The target was FMN-dependent NADH:quinone oxidoreductase.

Target sequence: MNKTLVINAHPKIDDSSSASLQVFNCFLKAYKELIPDSEAIEQINLYSDEVPMVDKTVLSAWEKQRKEQELTREEKKVNDRMSEILQQFKRANTYVIVLPLHNFNIPSKLKDYMDNIMIARETFKYTENGSVGLLNDGRRMLVIQASGSIYTNNDWYTEVEYSHKYLKSMFNFLGIEDYQIIRAQGTAILEPNEVLQKAFKEAEEAASRLAAQEKILF

Starting minibinder sequence: MKVKLFELKFGEFVFLAYAEKEKDPDGEDYYRLILYSYRENEKGELEYISKPGLKIKTLEDLKKFVKRVSEEFKEIDLDDVNWENLE

Here is the predicted structure of the unmutated complex.
């Protein structure tokens, strides 16, 4: 059975005027019409749900686990939540990340989220020749990004689209090679409705593609 | 060596399924299924989309997968699968 996880990295959560959230809603409506009613779609909202930051407490908890030592109550609480996030990620095989591009990169809570899911012996492992991903079972990643500037003109902006480069590289590293990005880009430069209509069409096409692949794979 | 399993047309999409035998880090055999996915444009040309896949533990399970797909989809071509190259 296919399980889809929505990772909502938009700080405004459900703002109806946000380009990335509008494109996501278009995708979701089309996708739900094409998948079986019995399939679960889970969601985590990174700016309202608890997403631990790697800090002193987390580092202490990790060290104590390696040494088989007892965790404090605070360490256990944060460790348990991080484990919940990791397991939610691992049990899905289709992912949809929604984000605005901030300062050429991903929103800060999405970085926290990535730190929760890139875990040795769970999603990757160490080998003599470096680290290798463990999620080699055909998972699919869709990223829906909005930005004021245009990042696809093969210019300086393309070179510094670190949000896309980071996400693609890290999910490829984990073994998730099926990666697509939808860019609602140029909202500060182009006609906004034209940006949205193009991205809506891309979202509907992505929903159709993901649903078709699901019927074959699962 | 990749072995072609089937070609499948579904709506505007064309899928080419391949499998190859691999070894995990423990030296155990498994099969990597690769589903090359394309969309057919108005000119009849195939535009590449992606290549999701599956890890399948045994040849028996891979044959069951191919059988299931062949029973569920009508526009499928699975002639002459070279199972010998996967044994």
């Amino acid at each position: 059975m296919n399980k889809t996880l929505v990772i909502n990295a938009h700080p405004k959560i459900d703002d109806s005027s946000s380009a990335s959230l509008q494109v996501f809603n278009c995708f979701l409506k089309a996708y739900k019409e094409l998948i079986p009613d019995s399939e679960a779609i889970e969601q985590i909202n990174l700016y309202s749900d608890e997403v631990p930051m790697v800090d002193k407490t987390v580092l202490s908890a990790w060290e104590k686990q390696r040494k088989e030592q007892e965790l404090t109550r605070e360490e256990k609480k944060v460790n348990d939540r991080m484990s919940e996030i990791l397991q939610q990620f691992k049990r899905a095989n289709t992912y949809v990340i929604v984000l605005p591009l901030h300062n050429f990169n991903i929103p800060s809570k999405l970085k926290d989220y990535m730190d929760n899911i890139m875990i040795a012996r769970e999603t990757f492992k160490y080998t003599e020749n470096g680290s290798v991903g463990l999620l080699n079972d055909g998972r699919r990643m869709l990223v829906i990004q909005a930005s004021g500037s245009i990042y696809t003109n093969n210019d300086w902006y393309t070179e510094v689209e670190y949000s896309h480069k980071y996400l693609k590289s890290m999910f490829n590293f984990l073994g998730i090679e099926d990666y697509q990005i939808i860019r609602a880009q140029g909202t500060a430069i182009l006609e906004p409705n034209e940006v949205l209509q193009k991205a809506f069409k891309e979202a509907e096409e992505a929903a159709s593609r993901l649903a078709a692949q699901e019927k074959i794979l699962f | 060596m990749k072995v072609k399993l089937f070609e499948l047309k579904f709506g505007e999409f064309v899928f080419l399924a391949y499998a190859e035998k691999e070894k995990d880090p423990d030296g155990e055999d498994y099969y990597r299924l690769i589903l090359y996915s394309y969309r057919e444009n108005e000119k009849g040309e195939l535009e590449y989309i992606s290549k999701p896949g599956l890890k399948i533990k045994t040849l028996e399970d891979l044959k069951k997968f191919v059988k299931r797909v062949s029973e569920e989809f009508k526009e499928i071509d699975l002639d002459d699968v070279n199972w010998e190259n996967l044994e």

All structures were computed, and whether a substitution strengthened, weakened or preserved binding was predicted rather than measured.

## Mutant 1

The starting design served as the first baseline, and its first substitutions were leucine 33 to tyrosine and glutamate 72 to lysine. Leu33, on strand 3, had grazed the target's Leu217, and helical Glu72 the target's Lys215. The mutant was inferior by the score. Lys72 hydrogen-bonded to the target backbone at Lys215 and Phe218, but binder Arg68 lost its bond to target Ile216. Tyr33 made only faint contact, perhaps adding bulk without useful packing.

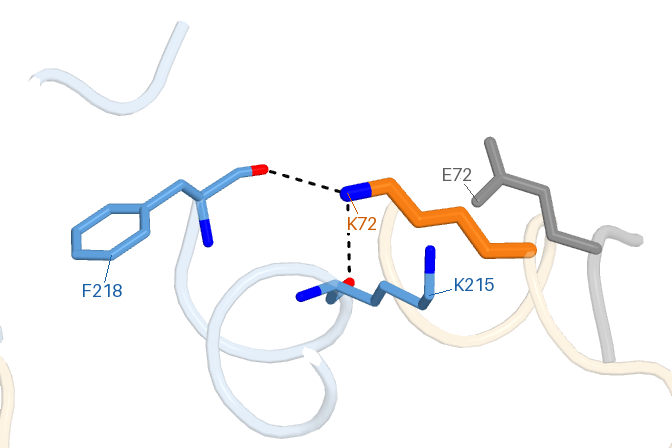
Glutamate 72 (gray) to lysine (orange), with target Lys215 and Phe218 (blue). Each close-up shows one of several predicted models, with close polar atoms joined by dashes; a bond that most other predictions lack is treated as absent in the text.

## Mutant 2

Next came leucine 54 to tryptophan and valine 69 to tyrosine. Leu54, on strand 4, had rested against target Leu217 and Phe218, while helical Val69 brushed Ile216. The score rated this pair far inferior. Trp54 reached target Asp137 and Gly138, and Tyr69 bonded to the Ile216 backbone, but binder Leu35 left Leu217. Two large rings may have crowded the existing packing.

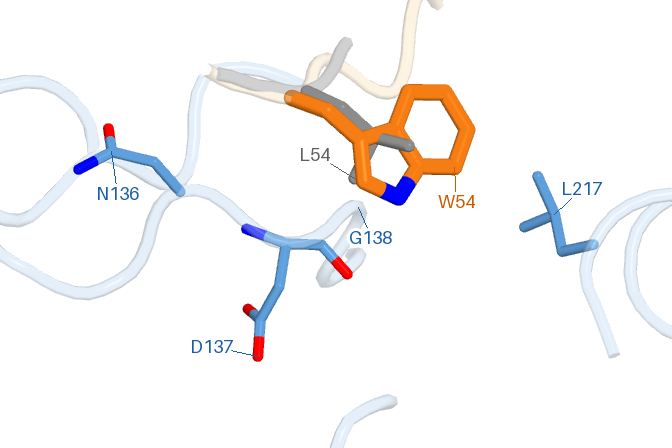
Leucine 54 to tryptophan near target Asp137, Gly138 and Leu217, with the old binder overlaid on the new pose.

## Mutant 3

Proline 25 to glutamine was combined with leucine 33 to tyrosine. The loop proline had touched target Lys125, and Leu33 had skimmed Leu217. By the score, the result was far inferior. Gln25 found no lasting partner. Tyr33 bonded to the target's Ile216 backbone, while binder Phe10, Phe13 and Phe15 each lost some packing, suggesting an unfavorable shift along the target helix.

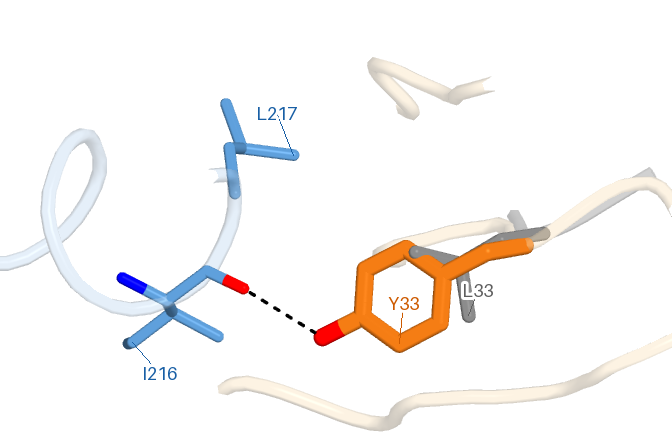
Leucine 33 to tyrosine near target Ile216 and Leu217, with the old binder overlaid on the new pose.

## Mutant 4

This mutant changed phenylalanine 15 to tyrosine and leucine 54 to valine. Phe15, on strand 2, had covered target Ala212, Gln213 and Ile216, and Leu54 had met Leu217 and Phe218. It scored as far inferior. The binder could not be placed reliably, so no contacts explained the loss.

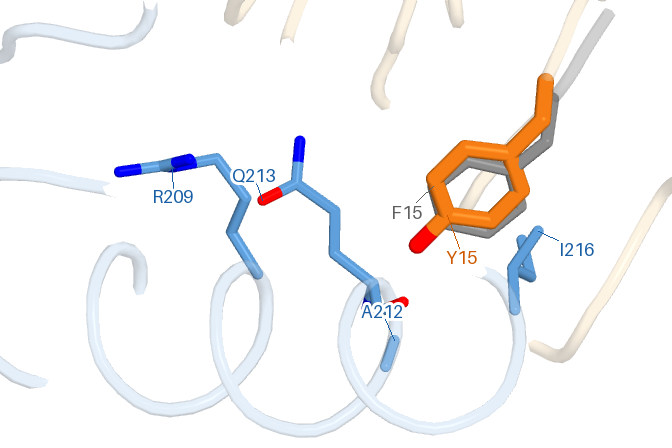
Phenylalanine 15 to tyrosine, with target Ala212, Gln213 and Ile216.

## Mutant 5

Strand 4 received isoleucine 49 to valine and leucine 54 to lysine. Ile49 had leaned on target Arg209, and Leu54 on Leu217 and Phe218. Superior by the score, this mutant became the baseline. Val49 kept the Arg209 contact, while Lys54 lay against target Asp137 and bonded to the Leu217 backbone. A flexible, positive side chain may have suited the nearby acidic loop, though neither substitution was tested alone.

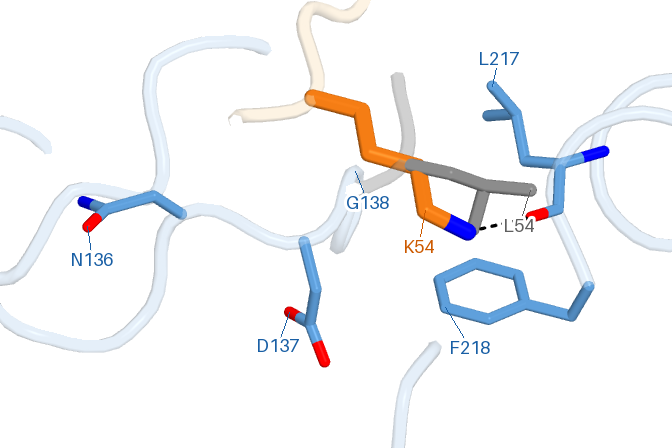
Leucine 54 to lysine, with target Asp137, Leu217 and Phe218.

## Mutant 6

On strand 2, phenylalanine 13 to glutamine accompanied phenylalanine 15 to tyrosine. Together the rings had covered target Ser208, Arg209, Ala212, Gln213 and Ile216. The pair proved inferior by the score. Tyr15 retained its packing, but Gln13 only grazed Glu205 and Arg209, and binder Arg32 lost its salt bridge to target Glu177. Removing a broad aromatic surface probably contributed.

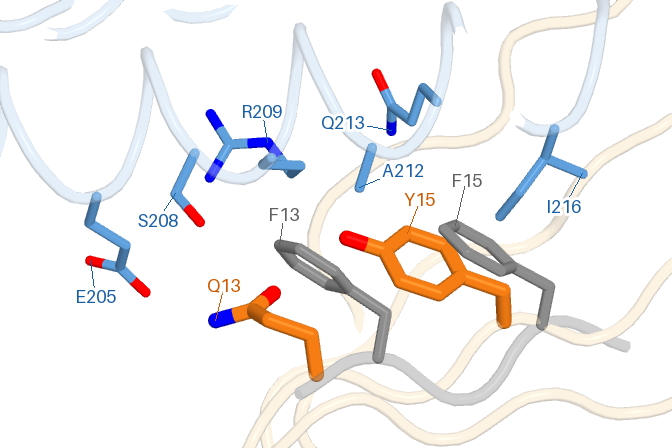
Phenylalanine 13 to glutamine and phenylalanine 15 to tyrosine, with target Arg209, Ala212 and Ile216.

## Mutant 7

The substitutions were serine 50 to alanine and arginine 68 to methionine. Ser50, on strand 4, had hydrogen-bonded to target Asp178 and Gln213, and helical Arg68 to the Ile216 backbone. The score placed the mutant far below the baseline. No dependable bound arrangement emerged, possibly because neither new side chain could donate those hydrogen bonds.

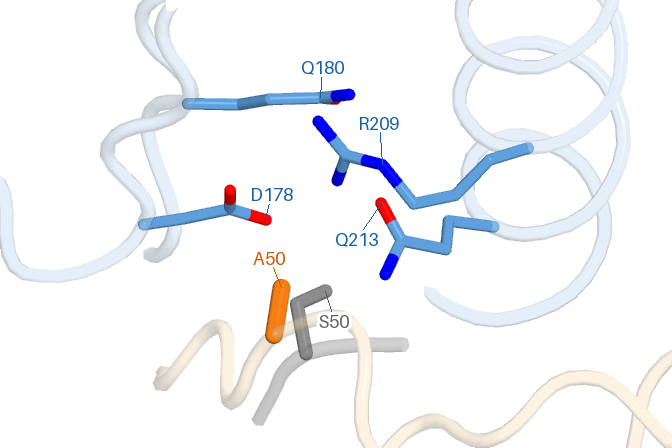
Serine 50 to alanine, with target Asp178 and Gln213.

## Mutant 8

Phenylalanine 6 to isoleucine on strand 1 was paired with arginine 39 to glutamine on strand 3. Phe6 had lightly touched target Ile216, while Arg39 lay against Glu205 and bonded to its backbone. This combination scored as inferior. Ile6 made no stable contact, Gln39 scarcely reached Glu205, and binder Phe65 left target Leu217. The smaller side chains apparently lacked reach.

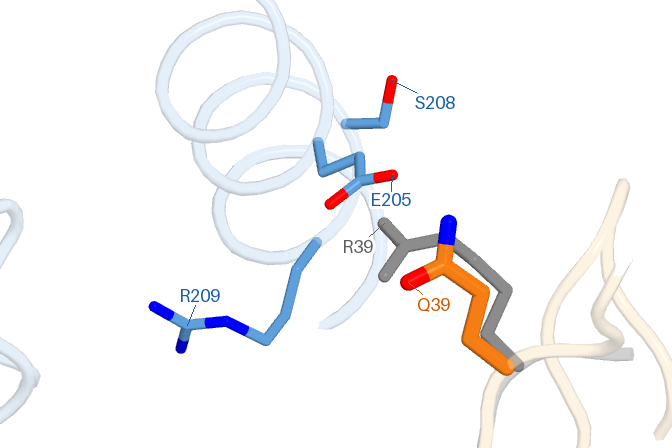
Arginine 39 to glutamine, with target Glu205, Ser208 and Arg209.

## Mutant 9

Proline 52 to serine came with glutamate 72 to arginine. Pro52, on strand 4, had contacted target Arg140, Asp178, Gln213 and Leu217, whereas Glu72 hardly met Lys215. The mutant was superior by the score, and both substitutions joined the baseline.

Ser52 hydrogen-bonded to target Asp178, and Arg72 to the Lys215 backbone. Binder Arg39 and Lys51 gained salt bridges to target Glu205 and Glu177, respectively. Removing proline may have relaxed the strand, and arginine plausibly suited the exposed carbonyls at the target helix's end, but their effects were not separated.

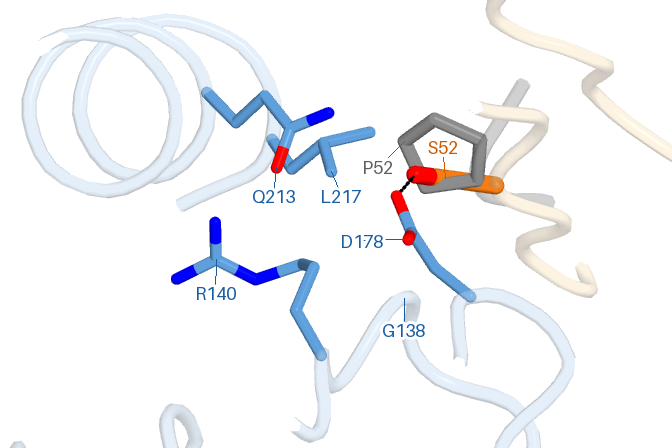
Proline 52 to serine, with target Arg140, Asp178 and Gln213.

## Mutant 10

Proline 25 to alanine was tried with serine 50 to threonine. Pro25 by now had no regular partner, while Ser50 bonded to target Asp178 and Gln213 and touched Gln180. The score was essentially unchanged. Ala25 stayed unengaged. Thr50 kept both bonds and added one to target Arg209, but binder Lys51 lost its salt bridge, so gains and losses may have cancelled.

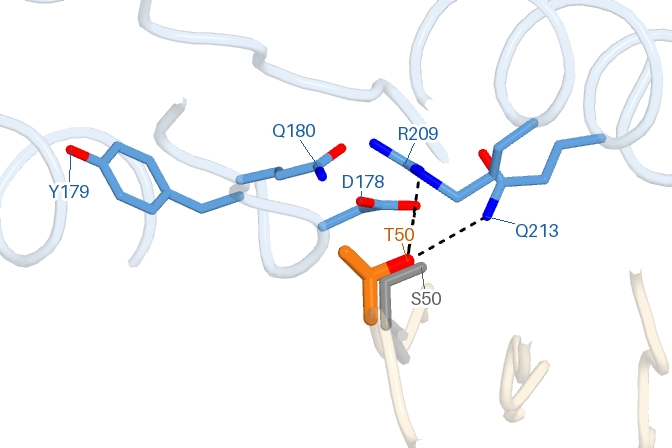
Serine 50 to threonine, with target Asp178, Arg209 and Gln213.

## Mutant 11

Aspartate 26 to glutamate altered a loop residue without stable contacts, and serine 50 to threonine again altered the partner of target Asp178 and Gln213. The mutant scored about level with the baseline, which was kept. Glu26 formed a salt bridge with target Lys125, and Thr50 behaved as before. A charge pair on a flexible loop may have been worth little.

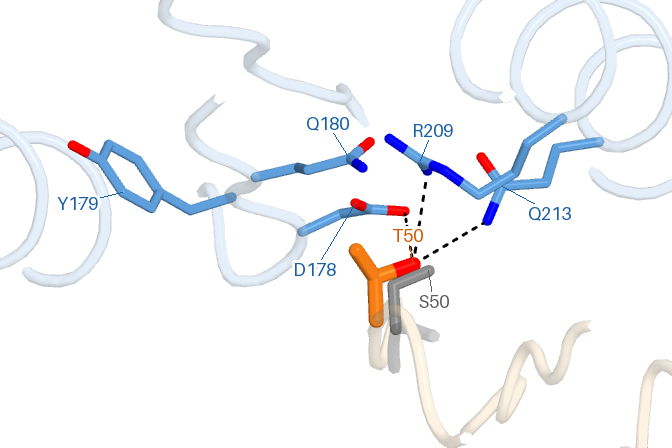
Serine 50 to threonine, beside target Asp178, Gln180 and Gln213.

## Mutant 12

Here phenylalanine 10 to aspartate joined serine 50 to threonine. Phe10, on strand 1, had rested on target Ala212, with Ser50 bridging Asp178 and Gln213. Neither superior nor inferior by the score, the pair was not retained. Asp10 still touched Ala212 and paired with target Lys215, while Thr50 bonded to Asp178 and Gln180. The salt bridge perhaps compensated for the missing ring.

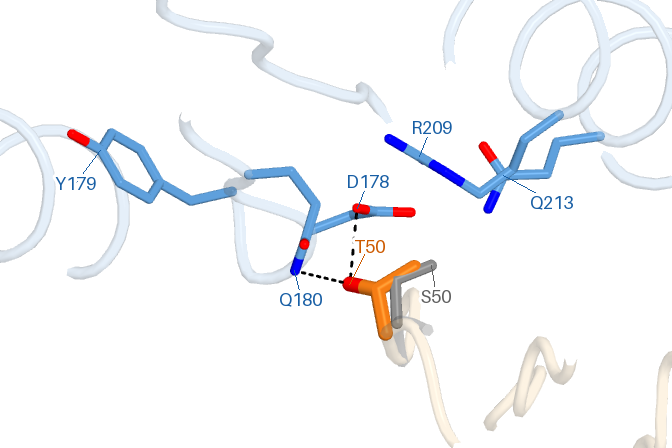
Serine 50 to threonine, near target Asp178, Gln180 and Arg209.

## Mutant 13

Isoleucine 34 to serine, at a strand 3 position with no consistent target contact, accompanied serine 50 to threonine beside target Asp178 and Gln213. The outcome was comparable by the score, and the baseline stood. Ser34 remained uninvolved, and Thr50 bonded to Asp178, Arg209 and Gln213. Across these mutants, keeping the hydroxyl seemed to make threonine acceptable.

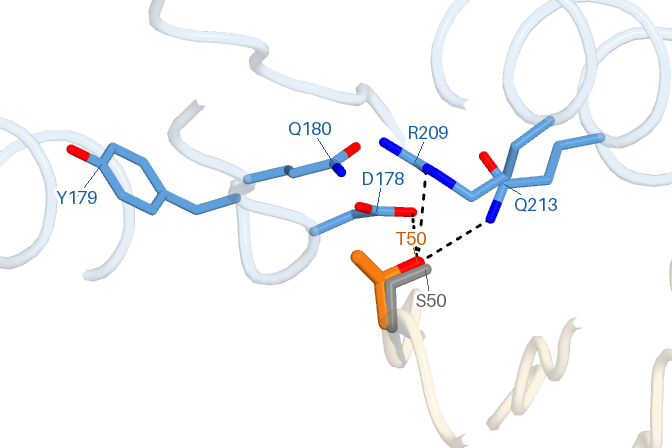
Serine 50 to threonine, among target Asp178, Arg209 and Gln213.

## Mutant 14

This mutant carried leucine 8 to methionine and arginine 72 to isoleucine. Leu8, on strand 1, had pressed against target Ile216, and Arg72 had bonded to the Lys215 backbone. The score judged it inferior. Met8 preserved the packing, but Ile72 merely brushed Lys215, and binder Lys51 lost its salt bridge. Losing those polar interactions was a likely cause.

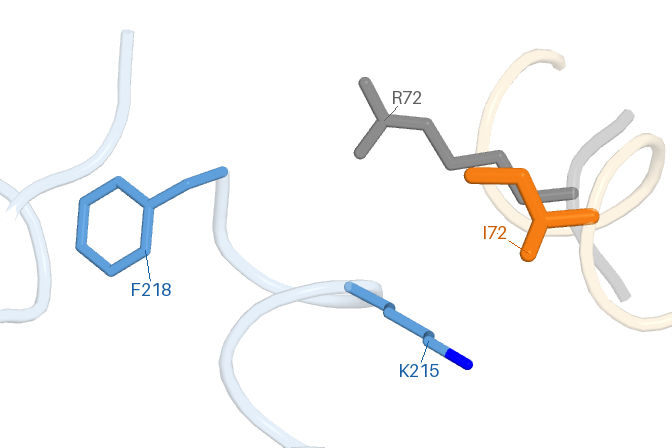
Arginine 72 to isoleucine, with target Lys215 and Phe218.

## Mutant 15

Serine 52 to alanine was combined with lysine 54 to leucine. Ser52 had bonded to target Asp178, and Lys54 to the backbones of Asp137 and Leu217. The score hardly moved, leaving the baseline in place. Ala52 lay against Asp178, Leu54 met Asp137 and Gly138, and binder Phe6, Phe10 and Phe15 gained contacts. Added packing may have offset the lost hydrogen bonds.

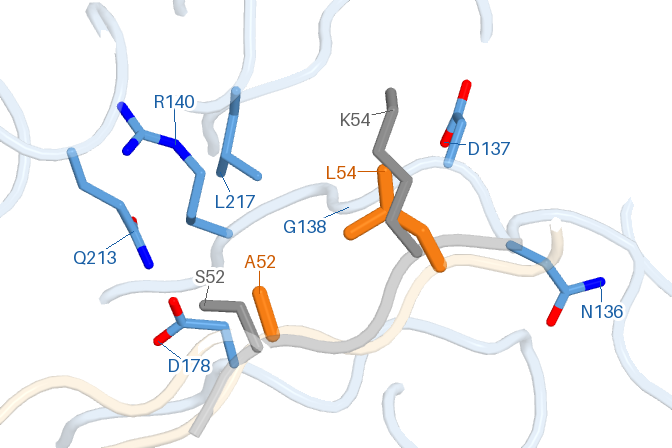
Serine 52 to alanine and lysine 54 to leucine, with target Asp137, Gly138 and Asp178.

## Mutant 16

Leucine 8 to phenylalanine came with arginine 32 to tyrosine. Leu8 had touched target Ile216, and Arg32, on strand 3, had formed a salt bridge with Glu177. Roughly equivalent by the score, this mutant was not carried forward. Phe8 still met Ile216 and Tyr32 hydrogen-bonded to Glu177, so each apparently filled its predecessor's role.

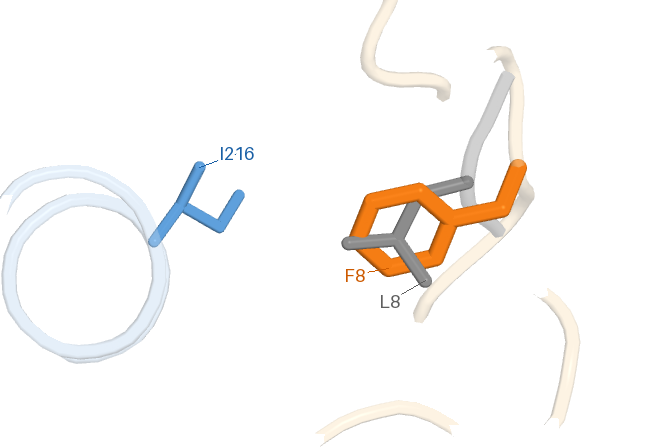
Leucine 8 to phenylalanine, with target Ile216.

## Mutant 17

Strand 3 received leucine 35 to glutamine and serine 37 to leucine. Leu35 had nestled against target Ile216 and Leu217, and Ser37 had bonded to Gln213. The result was far inferior by the score. Gln35 only grazed Ile216, Leu37 touched Arg209 and Gln213 without the hydrogen bond, and binder Arg39 lost its salt bridge. Exchanging polar and nonpolar character probably mismatched this surface.

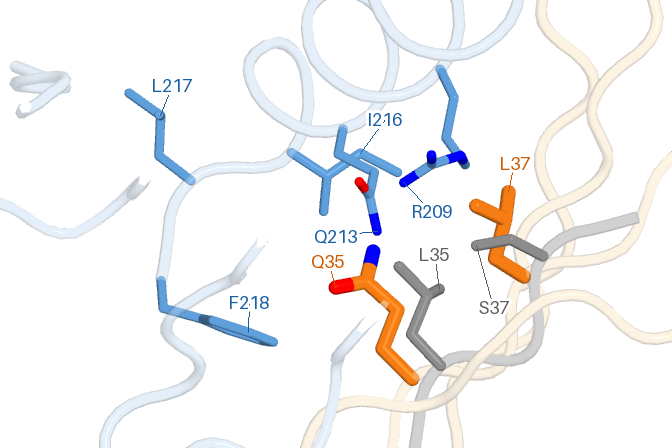
Leucine 35 to glutamine and serine 37 to leucine, with target Gln213, Ile216 and Leu217.

## What the predictions favored

Mutant 9 was the best design, far superior to the start by the score. It carried isoleucine 49 to valine, proline 52 to serine, leucine 54 to lysine and glutamate 72 to arginine.

Final sequence: MKVKLFELKFGEFVFLAYAEKEKDPDGEDYYRLILYSYRENEKGELEYVSKSGKKIKTLEDLKKFVKRVSERFKEIDLDDVNWENLE

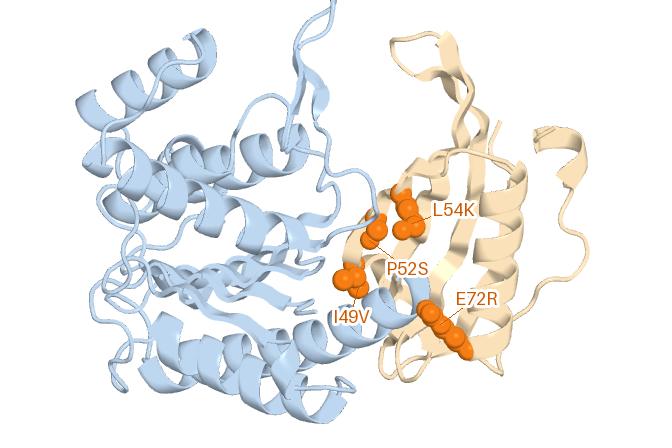
The final complex, with the target pale blue, the binder pale orange and the substituted side chains as orange spheres.

The predictions favored a hydrophobic cluster around target Ile216 and Leu217, supplied by binder Leu8, Phe15, Leu35, Phe65, Val69 and Phe73, with Phe13 extending along the helix. Around it they favored polar binder residues: small hydroxyl side chains at 37 and 50 for target Gln213 and, from 50, Asp178; positive charges at 32, 39 and 51 for Glu177 and Glu205; and arginine at 72 for the Lys215 backbone. Strand 4 added backbone hydrogen bonds to target Asn136 and Gly138.

Binder position 52 accepted serine or alanine, 54 lysine or leucine, and 50 threonine. Phenylalanine at 8, aspartate at 10 and tyrosine at 32 were also tolerated. Because substitutions came in pairs, individual verdicts remained tentative, but the predictions argued against large rings at 33, 54 and 69, polar replacements at 13, 15 and 35, smaller side chains at 6 and 39, and removing hydrogen-bond donors at 37, 50, 68 and 72.